Lecture notes: a helical minibinder against a mixed strand-and-loop surface

The target is an AtuA-like ferredoxin-fold domain-containing protein, and the chain used here may be one domain of it. Its binding site poses a mixed chemical problem. Greasy and aromatic side chains lie on strands beside positive charges, negative charges and polar amides, and a loop at the edge offers its backbone as well as its side chains. A binder must fill the greasy parts without stranding the polar ones. Every outcome below is a computational prediction, scored on model-generated structures of the complex, and not a laboratory measurement.

Target sequence: MGIPVHELAHARAGDKGDTSNIGVFGYDDDSYQILKKELTATHVENELEEIVEGSVTRYDLPQLNGFNFVLEGALAGGVTTSARIDTHGKSLSYALLDIEVDHSYDC

The binder is a 79-residue helical minibinder. Helix 3 lies over the strands, and helix 4 reaches the loop at target residues Pro62 to Leu64. "The template" means the best design so far, and each candidate is compared with it.

Starting binder sequence: PTADEIVELLFSAKSEKEFQKYEDELIEAWEKKNGKKISKQKAEQFAFLVQLAEEFKAEGYSKSIQESLKEELKELANQ

Co-folded model of the target and the binder:
């Protein structure tokens, strides 16, 4: 059973041009360490596969306890995308914040 | 001016135009120092951190958080 990212971090969209950048910033060092281990680019790609048709890349920003997630091909979906996502980058940040990560690792 | 000096000036910027100017100057300084053209990937990382700097200033983030961002930007500029 996981917990949503928003319990560990806040996020903000930096959408500019043809890619979507989502900054994710852990509230403290402990939150950052959990996210560093569990919120991988692959995990994000899998969780958001219905919204992001391209790849996801994660760049670590350790001085900020955070990450820059670059999402290629975001919002390539149909009409349901526009109904659920008001703005390109802002809606992606909310979707990312709802992803669950395993805080208490129970393999 | 050095990349570190440009980063310091960037955190004193007062307009979107000034932030863009310093972003361009950082990229130019990086290319001059490294003797090569910046990759698309690295240029995008600069753009993201510069946009954060503008947003953190506009939203009144603490000085310690802005200093942490300044250090991330300096680290990127020296890679």
């Amino acid at each position: 059973m996981g917990i949503p990212v928003h319990e560990l971090a806040h996020a903000r969209a930096g959408d500019k041009g043809d890619t979507s950048n989502i900054g994710v910033f852990g509230y403290d060092d402990d939150s950052y360490q959990i996210l560093k281990k569990e919120l991988t680019a692959t995990h994000v790609e899998n969780e958001l596969e219905e919204i992001v048709e391209g790849s996801v890349t994660r760049y670590d920003l350790p001085q900020l306890n955070g990450f820059n997630f670059v999402l290629e091909g975001a919002l390539a979906g149909g009409v349901t995308t526009s109904a659920r996502i008001d703005t390109h980058g802002k809606s992606l940040s909310y979707a990312l914040l709802d992803i669950e990560v395993d805080h208490s690792y129970d393999c | 001016p050095t990349a570190d000096e440009i980063v310091e000036l960037l955190f004193s910027a007062k307009s979107e135009k000034e932030f863009q100017k310093y972003e361009d100057e950082l990229i130019e300084a990086w290319e001059k120092k490294n003797g090569k053209k910046i990759s698309k990937q690295k240029a995008e990382q600069f753009a993201f951190l510069v946009q954060l700097a503008e947003e953190f200033k506009a939203e009144g983030y603490s000085k310690s958080i802005q200093e942490s961002l300044k250090e991330e930007l300096k680290e990127l500029a020296n890679q």

1. Per the model, K40Y, E55V, E72N and E75T together probably lower affinity for the target, and by a large margin. The template stays as it is. In it, helix 3 places Lys40 in a salt bridge with the target's Asp18 and Glu55 in another with Arg12. On helix 4, Glu72 covers Leu61, Gln63 and Leu64 and hydrogen-bonds to the backbone of Gln63, while Glu75 only grazes Gln63. The new side chains have no reliable modelled placement. One inference is that Tyr40, being uncharged, cannot replace the salt bridge to Asp18.

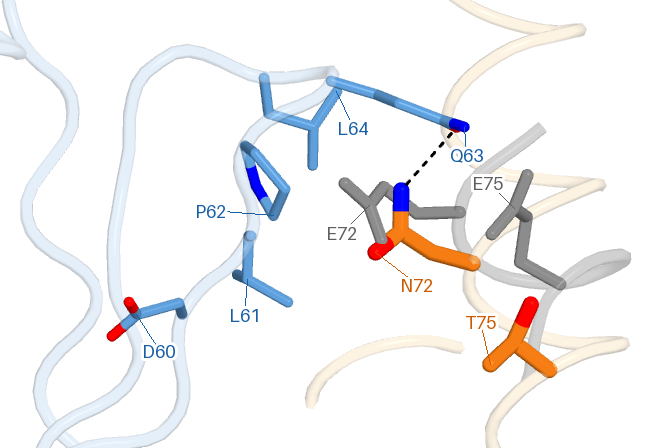
Close-up of E72N and E75T with target residues Asp60, Leu61, Pro62, Gln63 and Leu64; the old side chains are gray, the new ones orange and the target's residues blue. These views use one predicted model apiece and draw its polar contacts as dashes; the discussion ignores those that don't recur across predictions.

2. The affinity conferred by Q45N, Q51D, F56W and E72Q is predicted to trail that of the template by a wide margin, so none is kept. On helix 3, Gln45 rests against the target's Tyr59, Gln51 lies on Gly14, and Phe56 has only slight contact with Arg12 and Leu64. On helix 4, Glu72 holds the loop as before. The model cannot place this candidate with confidence, so its contacts explain nothing, and no single substitution can be blamed.

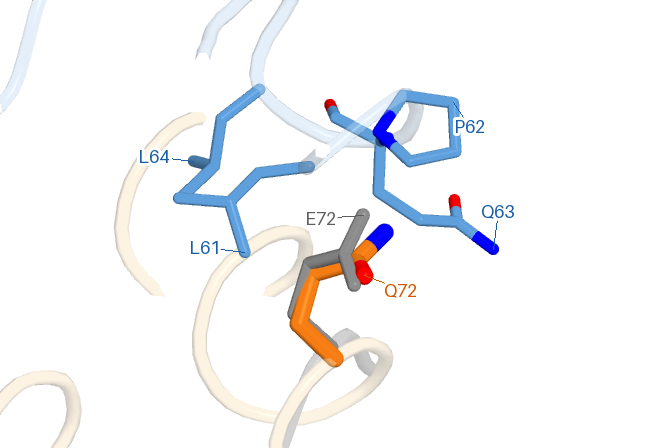
Close-up of E72Q, laid onto the earlier design's pose, with target residues Leu61, Pro62, Gln63 and Leu64.

3. Carrying K42R and Q45N, the binder is expected to attach to the target more firmly than the template. Both substitutions are carried forward. On helix 3, residue 42 goes from no steady contact to a hydrogen bond with the target's Tyr59, made by the binder's backbone and not by the arginine side chain. Asn45 still rests on Tyr59 and adds a hydrogen bond to Asn68. Nearby, Glu44 gains a hydrogen bond to Asn21, and Phe48 reaches Phe25. A likely reason is that Asn45 satisfies a polar group on the target, though the two substitutions are not separated.

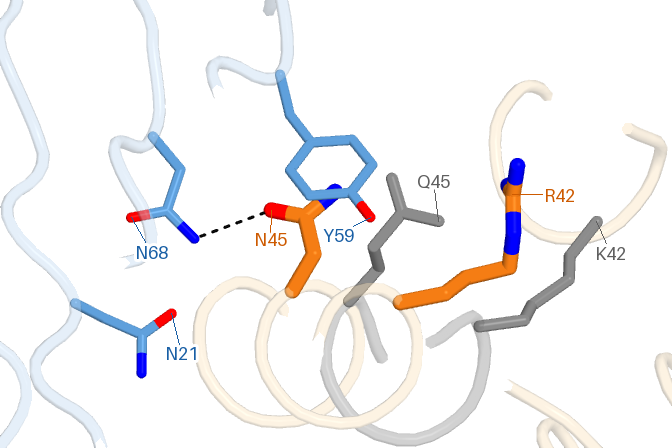
Close-up of Q45N and K42R with target residues Asn21, Tyr59 and Asn68.

4. Per the model, Q41I, N45T, L52K and F56E together probably lower affinity for the target, again by a large margin. The template is unchanged. Gln41 on helix 3 touches the target's Tyr59 and hydrogen-bonds to Glu72; Ile41 turns to Thr57 and Val70 instead. Thr45 keeps the contacts of Asn45. Glu56 gains a salt bridge with Arg12, but Glu59 loses its own, and the backbone bond from Arg42 to Tyr59 is lost too. Lys52 replaces a greasy leucine that lies on Arg12 and Phe25. Setting one positive charge near another is a plausible cost.

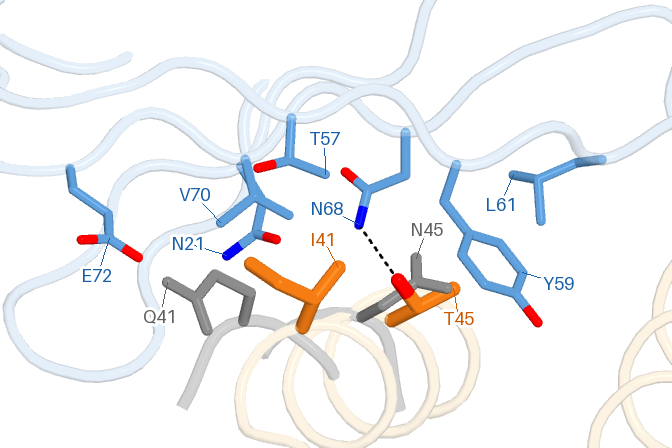
Close-up of Q41I and N45T with target residues Asn21, Thr57, Tyr59, Leu61, Asn68, Val70 and Glu72.

5. The affinity conferred by L52F alone is predicted to trail that of the template by far, and Leu52 is retained. Position 52 sits on helix 3 against the target's Arg12 and Phe25, and phenylalanine still touches both. What disappears is next door: Gln51 loses a hydrogen bond to the backbone of Asp15. Since this substitution stands alone, the predicted loss belongs to it. The inference is that the larger ring crowds a space that leucine fits, although the contacts do not fully account for so large a drop.

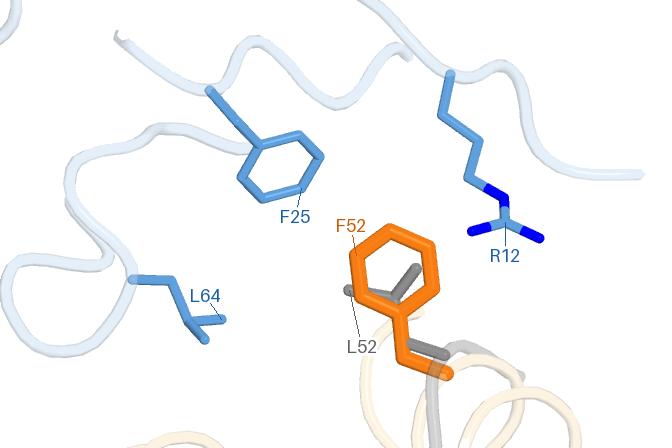
Close-up of L52F with target residues Arg12, Phe25 and Leu64.

6. Carrying R42S, F48T, Q51Y and E72V, the binder is expected to attach to the target far less firmly, and the template stands. Phe48, on helix 3, fills a space lined by the target's Gly14, Asn21, Gly23, Phe25 and Asn68. Arg42 bonds to Tyr59 through its backbone, Gln51 bonds to the backbone of Asp15, and Glu72 holds the Gln63 backbone from helix 4. No dependable pose exists for the replacements. Threonine is much smaller than phenylalanine, so an underfilled space at 48 is one possible reason among several.

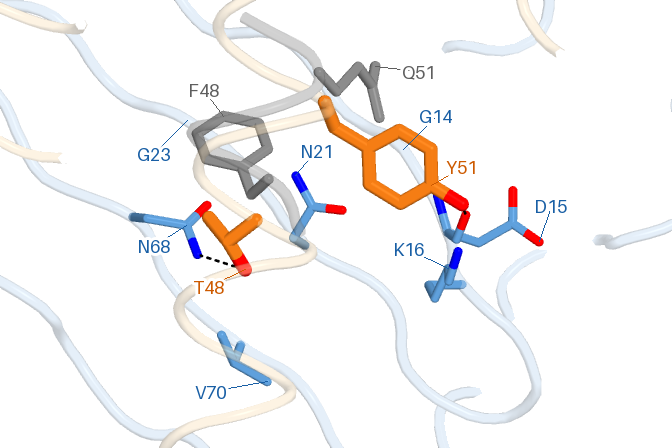
Close-up of F48T and Q51Y with target residues Gly14, Asp15, Lys16, Asn21, Gly23, Asn68 and Val70.

7. Per the model, Q41H, E44K, L49M and L69P together probably lower affinity for the target substantially. Nothing is carried forward. On helix 3, Gln41 bonds to the target's Glu72, Glu44 touches Thr19 and bonds to Asn21, and Leu49 covers Leu61. On helix 4, Leu69 meets Leu64. The new contacts cannot be read with confidence. Proline disfavors helical structure, so L69P may disturb the helix that carries the loop contacts, but a group of four cannot prove it.

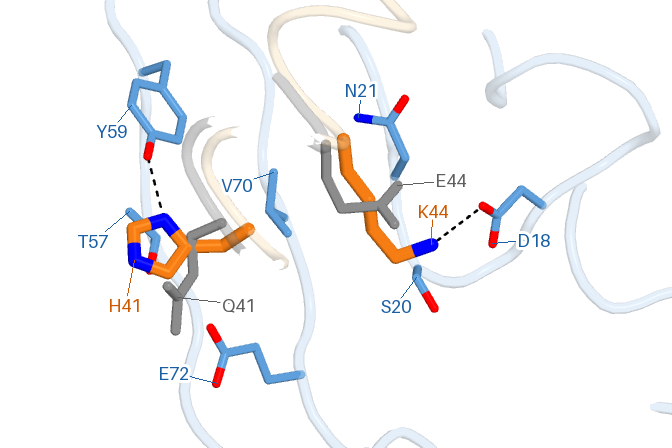
Close-up of Q41H and E44K with target residues Asp18, Ser20, Asn21, Thr57, Tyr59, Val70 and Glu72.

8. The affinity conferred by E72Q is predicted to exceed that of the template, and Gln72 is carried forward. The residue it replaces, Glu72 on helix 4, lies over the target's Leu61 and Gln63, with its side chain hydrogen-bonded to the backbone of Gln63. Glutamine keeps all of this and also touches Leu64. It is nearly the same size as glutamate but uncharged, which suggests that the loop values the hydrogen bond and has no need of the negative charge. With only one substitution made, the predicted gain is its own.

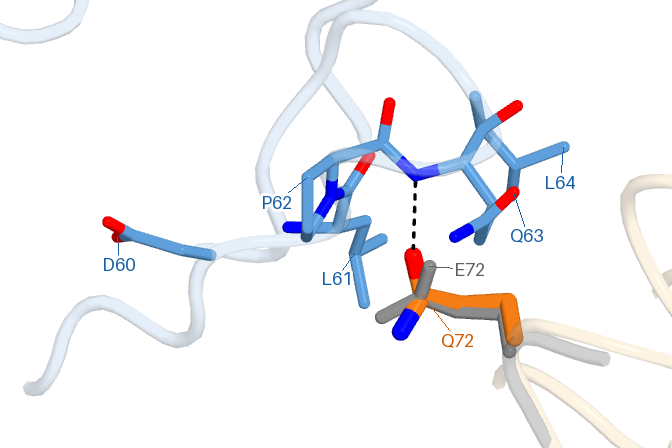
Close-up of E72Q with target residues Asp60, Leu61, Pro62, Gln63 and Leu64.

9. Carrying Q41Y and E75Q, the binder is expected to attach to the target far less firmly. The template keeps Gln41 and Glu75. Tyr41, on helix 3, preserves the contacts with the target's Tyr59 and Glu72 and adds Val70, which by itself looks favorable. On helix 4, Gln75 still touches Gln63 but loses the hydrogen bond that Glu75 makes to it. That loss may contribute, yet it seems small beside the predicted drop, which the contacts leave largely unexplained.

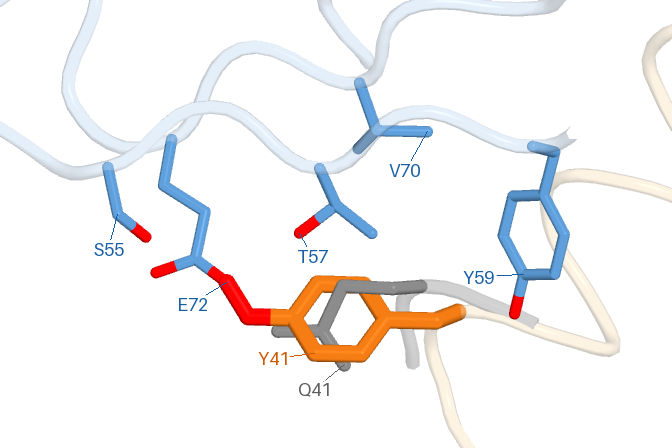
Close-up of Q41Y with target residues Ser55, Thr57, Tyr59, Val70 and Glu72.

10. Per the model, E44D with L52I probably lowers affinity for the target by a large margin, and both are dropped. Glu44 on helix 3 touches the target's Lys16 and Thr19 and hydrogen-bonds to Asn21. The shorter Asp44 bonds to Thr19 instead. Ile52 stays on Arg12 but no longer touches Phe25, as Leu52 does. The different branching of isoleucine may suit this space poorly, but the two substitutions arrive together and the cause remains open.

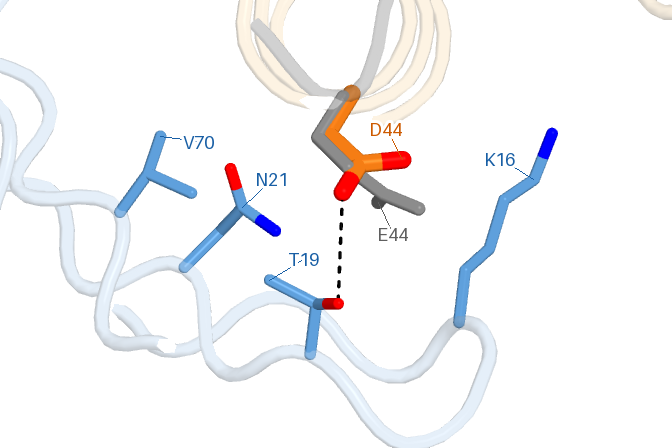
Close-up of E44D with target residues Lys16, Thr19, Asn21 and Val70.

11. The affinity conferred by E44D, N45Q, E71N and Q72E is predicted to trail that of the template by far, so the template remains. Two of these, N45Q and Q72E, restore starting residues. Gln45 still rests on the target's Tyr59 but loses the hydrogen bond to Asn68. Asp44 scarcely meets Asn21. On helix 4, Asn71 trades packing on Gln63 for a hydrogen bond, and Glu72 makes the same contacts as Gln72. Lys40 also loses its salt bridge with Asp18. The unsatisfied Asn68 is one likely contributor.

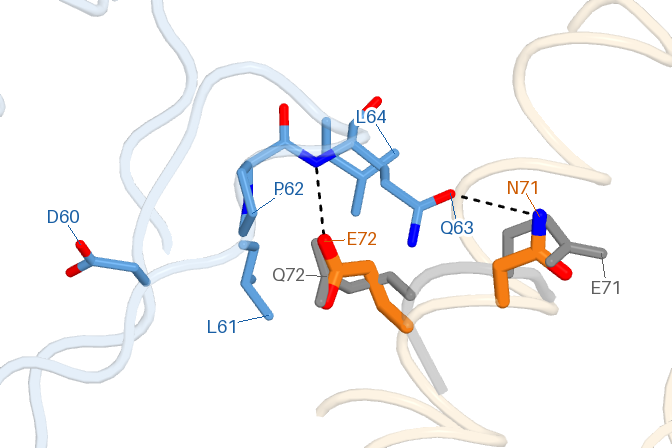
Close-up of Q72E and E71N with target residues Asp60, Leu61, Pro62, Gln63 and Leu64.

12. Carrying F48N, E59Q, Q72I and E75L, the binder is expected to attach to the target far less firmly, and none is adopted. In the template, Phe48 fills its space around the target's Phe25, Glu59 on helix 3 forms a salt bridge with Arg12, and Gln72 and Glu75 hydrogen-bond to Gln63 from helix 4. The replacements lack a trustworthy modelled position. Asn48 is smaller and polar, so it probably fills the greasy part of that space less well, though three other changes accompany it.

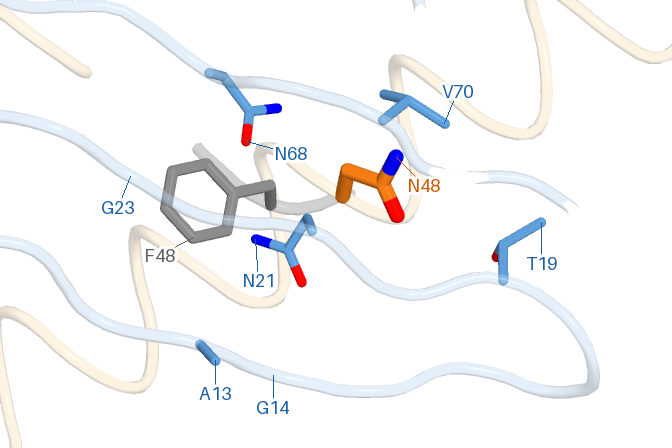
Close-up of F48N with target residues Ala13, Gly14, Thr19, Asn21, Gly23, Asn68 and Val70.

13. Per the model, R42W, E55D, F56L and E75R together probably lower affinity for the target markedly. The template is kept. Arg42 bonds to the target's Tyr59 through its backbone, Glu55 pairs with Arg12, Phe56 has little contact with Arg12, and Glu75 bonds to Gln63. Asp55 keeps the negative charge on a shorter side chain, while Arg75 reverses the charge at its position. With no reliable pose to read, the cause cannot be assigned.

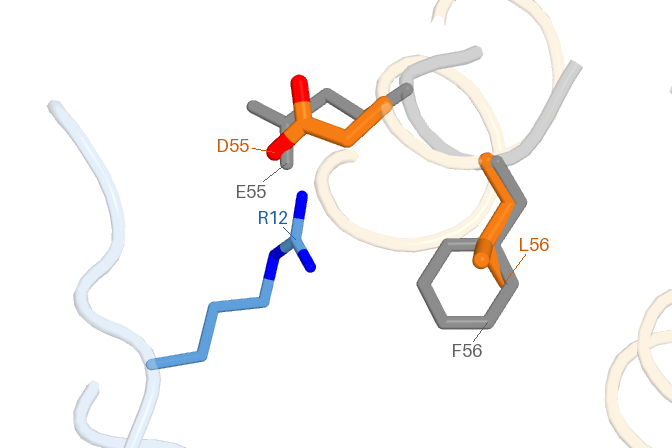
Close-up of E55D and F56L, laid onto the earlier design's pose, with target residue Arg12.

14. The affinity conferred by Q41A, E44A, E55D and S68R is predicted to exceed that of the template, and all four are carried forward. Ala41 still touches the target's Tyr59 but gives up the bond to Glu72. Ala44 leaves Lys16, Thr19 and Asn21 and rests on Val70. Asp55 now has only slight contact with Arg12, and Arg68 on helix 4, like Ser68, hardly meets Gln63 and Leu64. Lys40 gains contact with Thr19. A small nonpolar residue suits Val70, a reasonable inference for Ala44, but the gain belongs to the group.

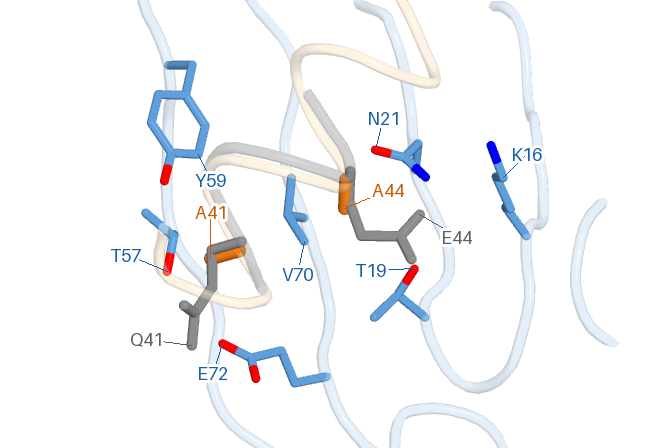
Close-up of Q41A and E44A with target residues Lys16, Thr19, Asn21, Thr57, Tyr59, Val70 and Glu72.

15. Carrying A41I and R42E, the binder is expected to attach to the target with about equal firmness. The template keeps Ala41 and Arg42. Ile41 extends from the target's Tyr59 to Thr57, Val70 and Glu72. Glu42 hydrogen-bonds to Tyr59 and rests on it, replacing the backbone bond from Arg42. Meanwhile, Ala44 loses Val70. Gains and losses may simply offset each other.

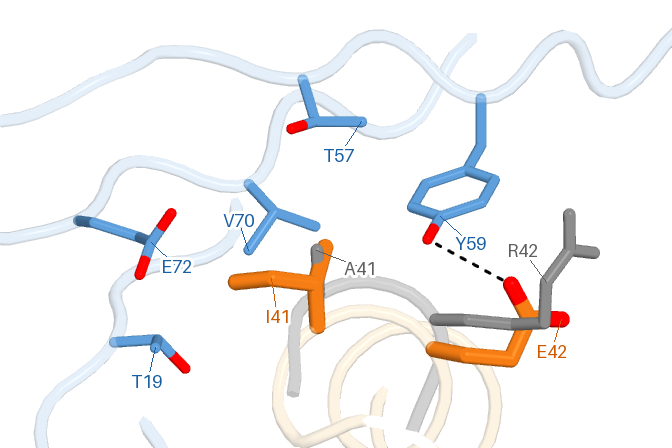
Close-up of A41I and R42E with target residues Thr19, Thr57, Tyr59, Val70 and Glu72.

16. Per the model, E23V, K40R, R42Y and R68H together probably lower affinity for the target by a large margin, and none is retained. Glu23, on helix 2, forms a salt bridge with the target's Lys16. Lys40 pairs with Asp18 and touches Thr19, and Arg42 holds Tyr59 through its backbone. Arg68 contributes little. The new pose is not dependable. Uncharged Val23 cannot pair with Lys16, which may matter, whereas Arg40 at least preserves the positive charge.

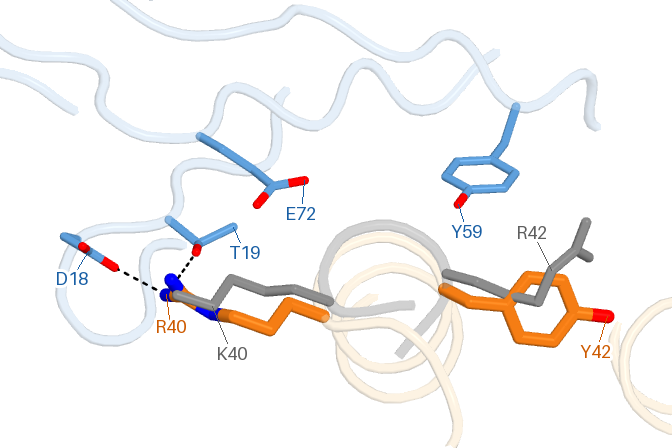
Close-up of K40R and R42Y with target residues Asp18, Thr19, Tyr59 and Glu72.

17. The affinity conferred by K40H, A41F, F48T and Q72M is predicted to trail that of the template by far, so the template holds. Lys40 pairs with the target's Asp18, Ala41 touches Tyr59, Phe48 fills the space beside Phe25, and Gln72 bonds to the Gln63 backbone. The replacements cannot be placed confidently. Methionine's side chain is a poor substitute for glutamine's amide in hydrogen bonding, so a lost loop bond is one plausible part of the cost.

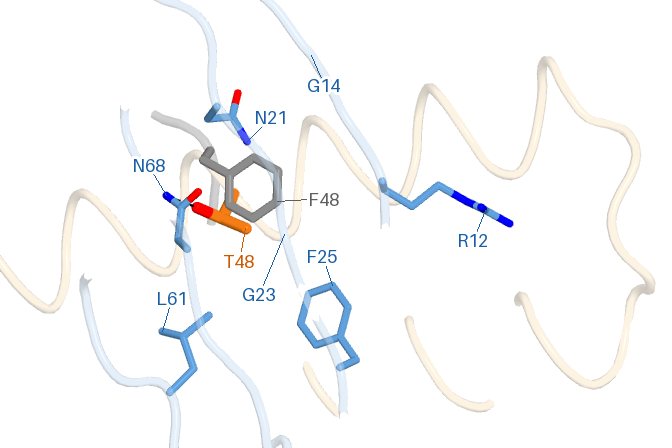
Close-up of F48T with target residues Arg12, Gly14, Asn21, Gly23, Phe25, Leu61 and Asn68.

18. Carrying F56E and Q72L, the binder is expected to attach to the target far less firmly, and both are set aside. Glu56 has no steady contact, where Phe56 has only a slight one with the target's Arg12. Leu72 still covers Leu61, Gln63 and Leu64 but loses the hydrogen bond to the Gln63 backbone, which its nonpolar side chain cannot make. Leu69, Glu71 and Glu75 also lose loop contacts, while Arg68 gains one with Gln63. The missing hydrogen bond is the likeliest reason visible here.

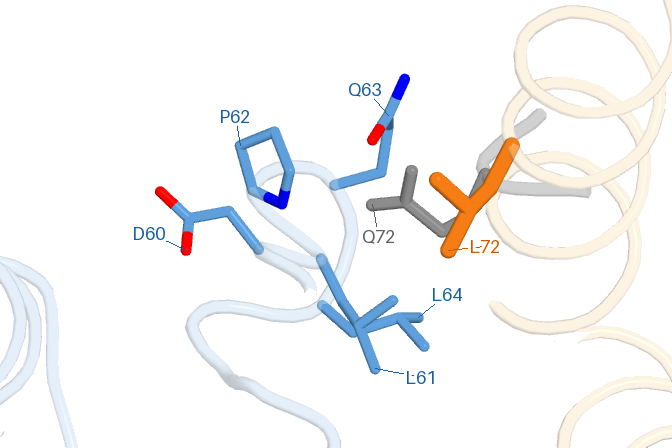
Close-up of Q72L with target residues Asp60, Leu61, Pro62, Gln63 and Leu64.

19. Per the model, S39K, R42K, N45Q and L49I together probably lower affinity for the target by a large margin, and the template is unchanged. Ser39, in the loop before helix 3, brushes the target's Tyr59; Lys39 has no steady contact. Lys42 loses the backbone bond to Tyr59. Gln45 keeps Tyr59 but drops the bond to Asn68, and Ile49 still covers Leu61. The lost polar contacts offer a plausible reason, without showing which matters most.

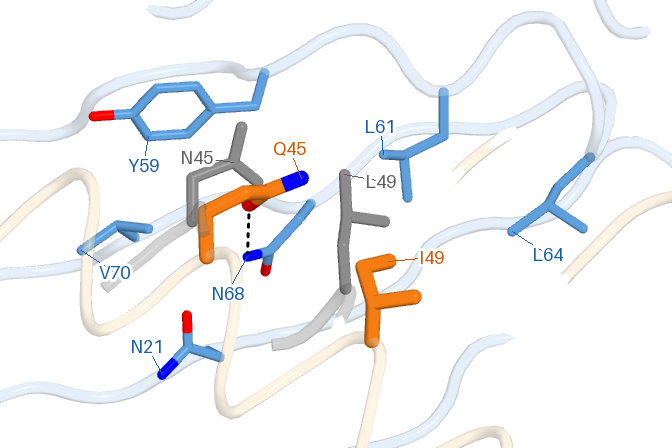
Close-up of N45Q and L49I with target residues Asn21, Tyr59, Leu61, Leu64, Asn68 and Val70.

The overall best is the template set by candidate 14. It differs from the start by Q41A, K42R, E44A, Q45N, E55D, S68R and E72Q, and its predicted affinity is far higher. Whether it binds in reality is unknown.

Final binder sequence: PTADEIVELLFSAKSEKEFQKYEDELIEAWEKKNGKKISKARAANFAFLVQLAEDFKAEGYSKSIQERLKEQLKELANQ

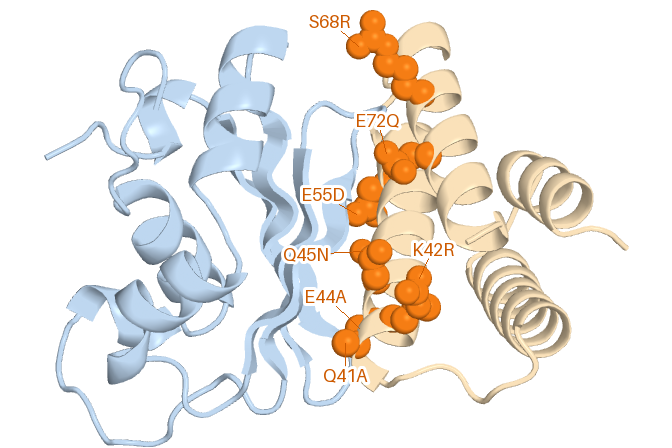
The whole final complex, with the target pale blue, the binder pale orange and the side chains that differ from the start shown as orange spheres.

What does this target want from a binder? On helix 3, the predictions favor a greasy core: Phe48 in the space around the target's Asn21, Gly23, Phe25 and Asn68, Leu49 on Leu61, and Leu52 by Arg12. L52F, tested alone, is strongly disfavored, so extra bulk at 52 is best avoided. Smaller or polar replacements at 48 appear only in poor candidates, always in company.

Around that core, position 45 favors asparagine, which reaches both Tyr59 and Asn68; both returns to glutamine lose the Asn68 bond and accompany large predicted losses. Threonine keeps both contacts but is seen only in a poor group, so it remains unjudged. Small alanines fit the best design at 41 and 44. Ile41 is tolerated alongside R42E, so 41 is not strictly a place for alanine. At 42, the useful contact in the best design comes from the backbone, and side-chain preference is unsettled.

On helix 4, position 72 has the clearest lesson: an uncharged glutamine that bonds to the Gln63 backbone. It beats glutamate in a direct test, and nonpolar replacements appear only in candidates that fare badly, each time with other changes. Leu69 and Glu75 support the same loop, and proline at 69 is a risk to avoid.

For charge, the predictions favor keeping Lys40 opposite Asp18, Glu23 opposite Lys16 and Glu59 opposite Arg12, though none of these is tested alone. Position 55 seems less demanding, since the best design carries Asp55 with only slight contact. Where substitutions travel together, these preferences remain hypotheses, and testing them one at a time is the natural next step.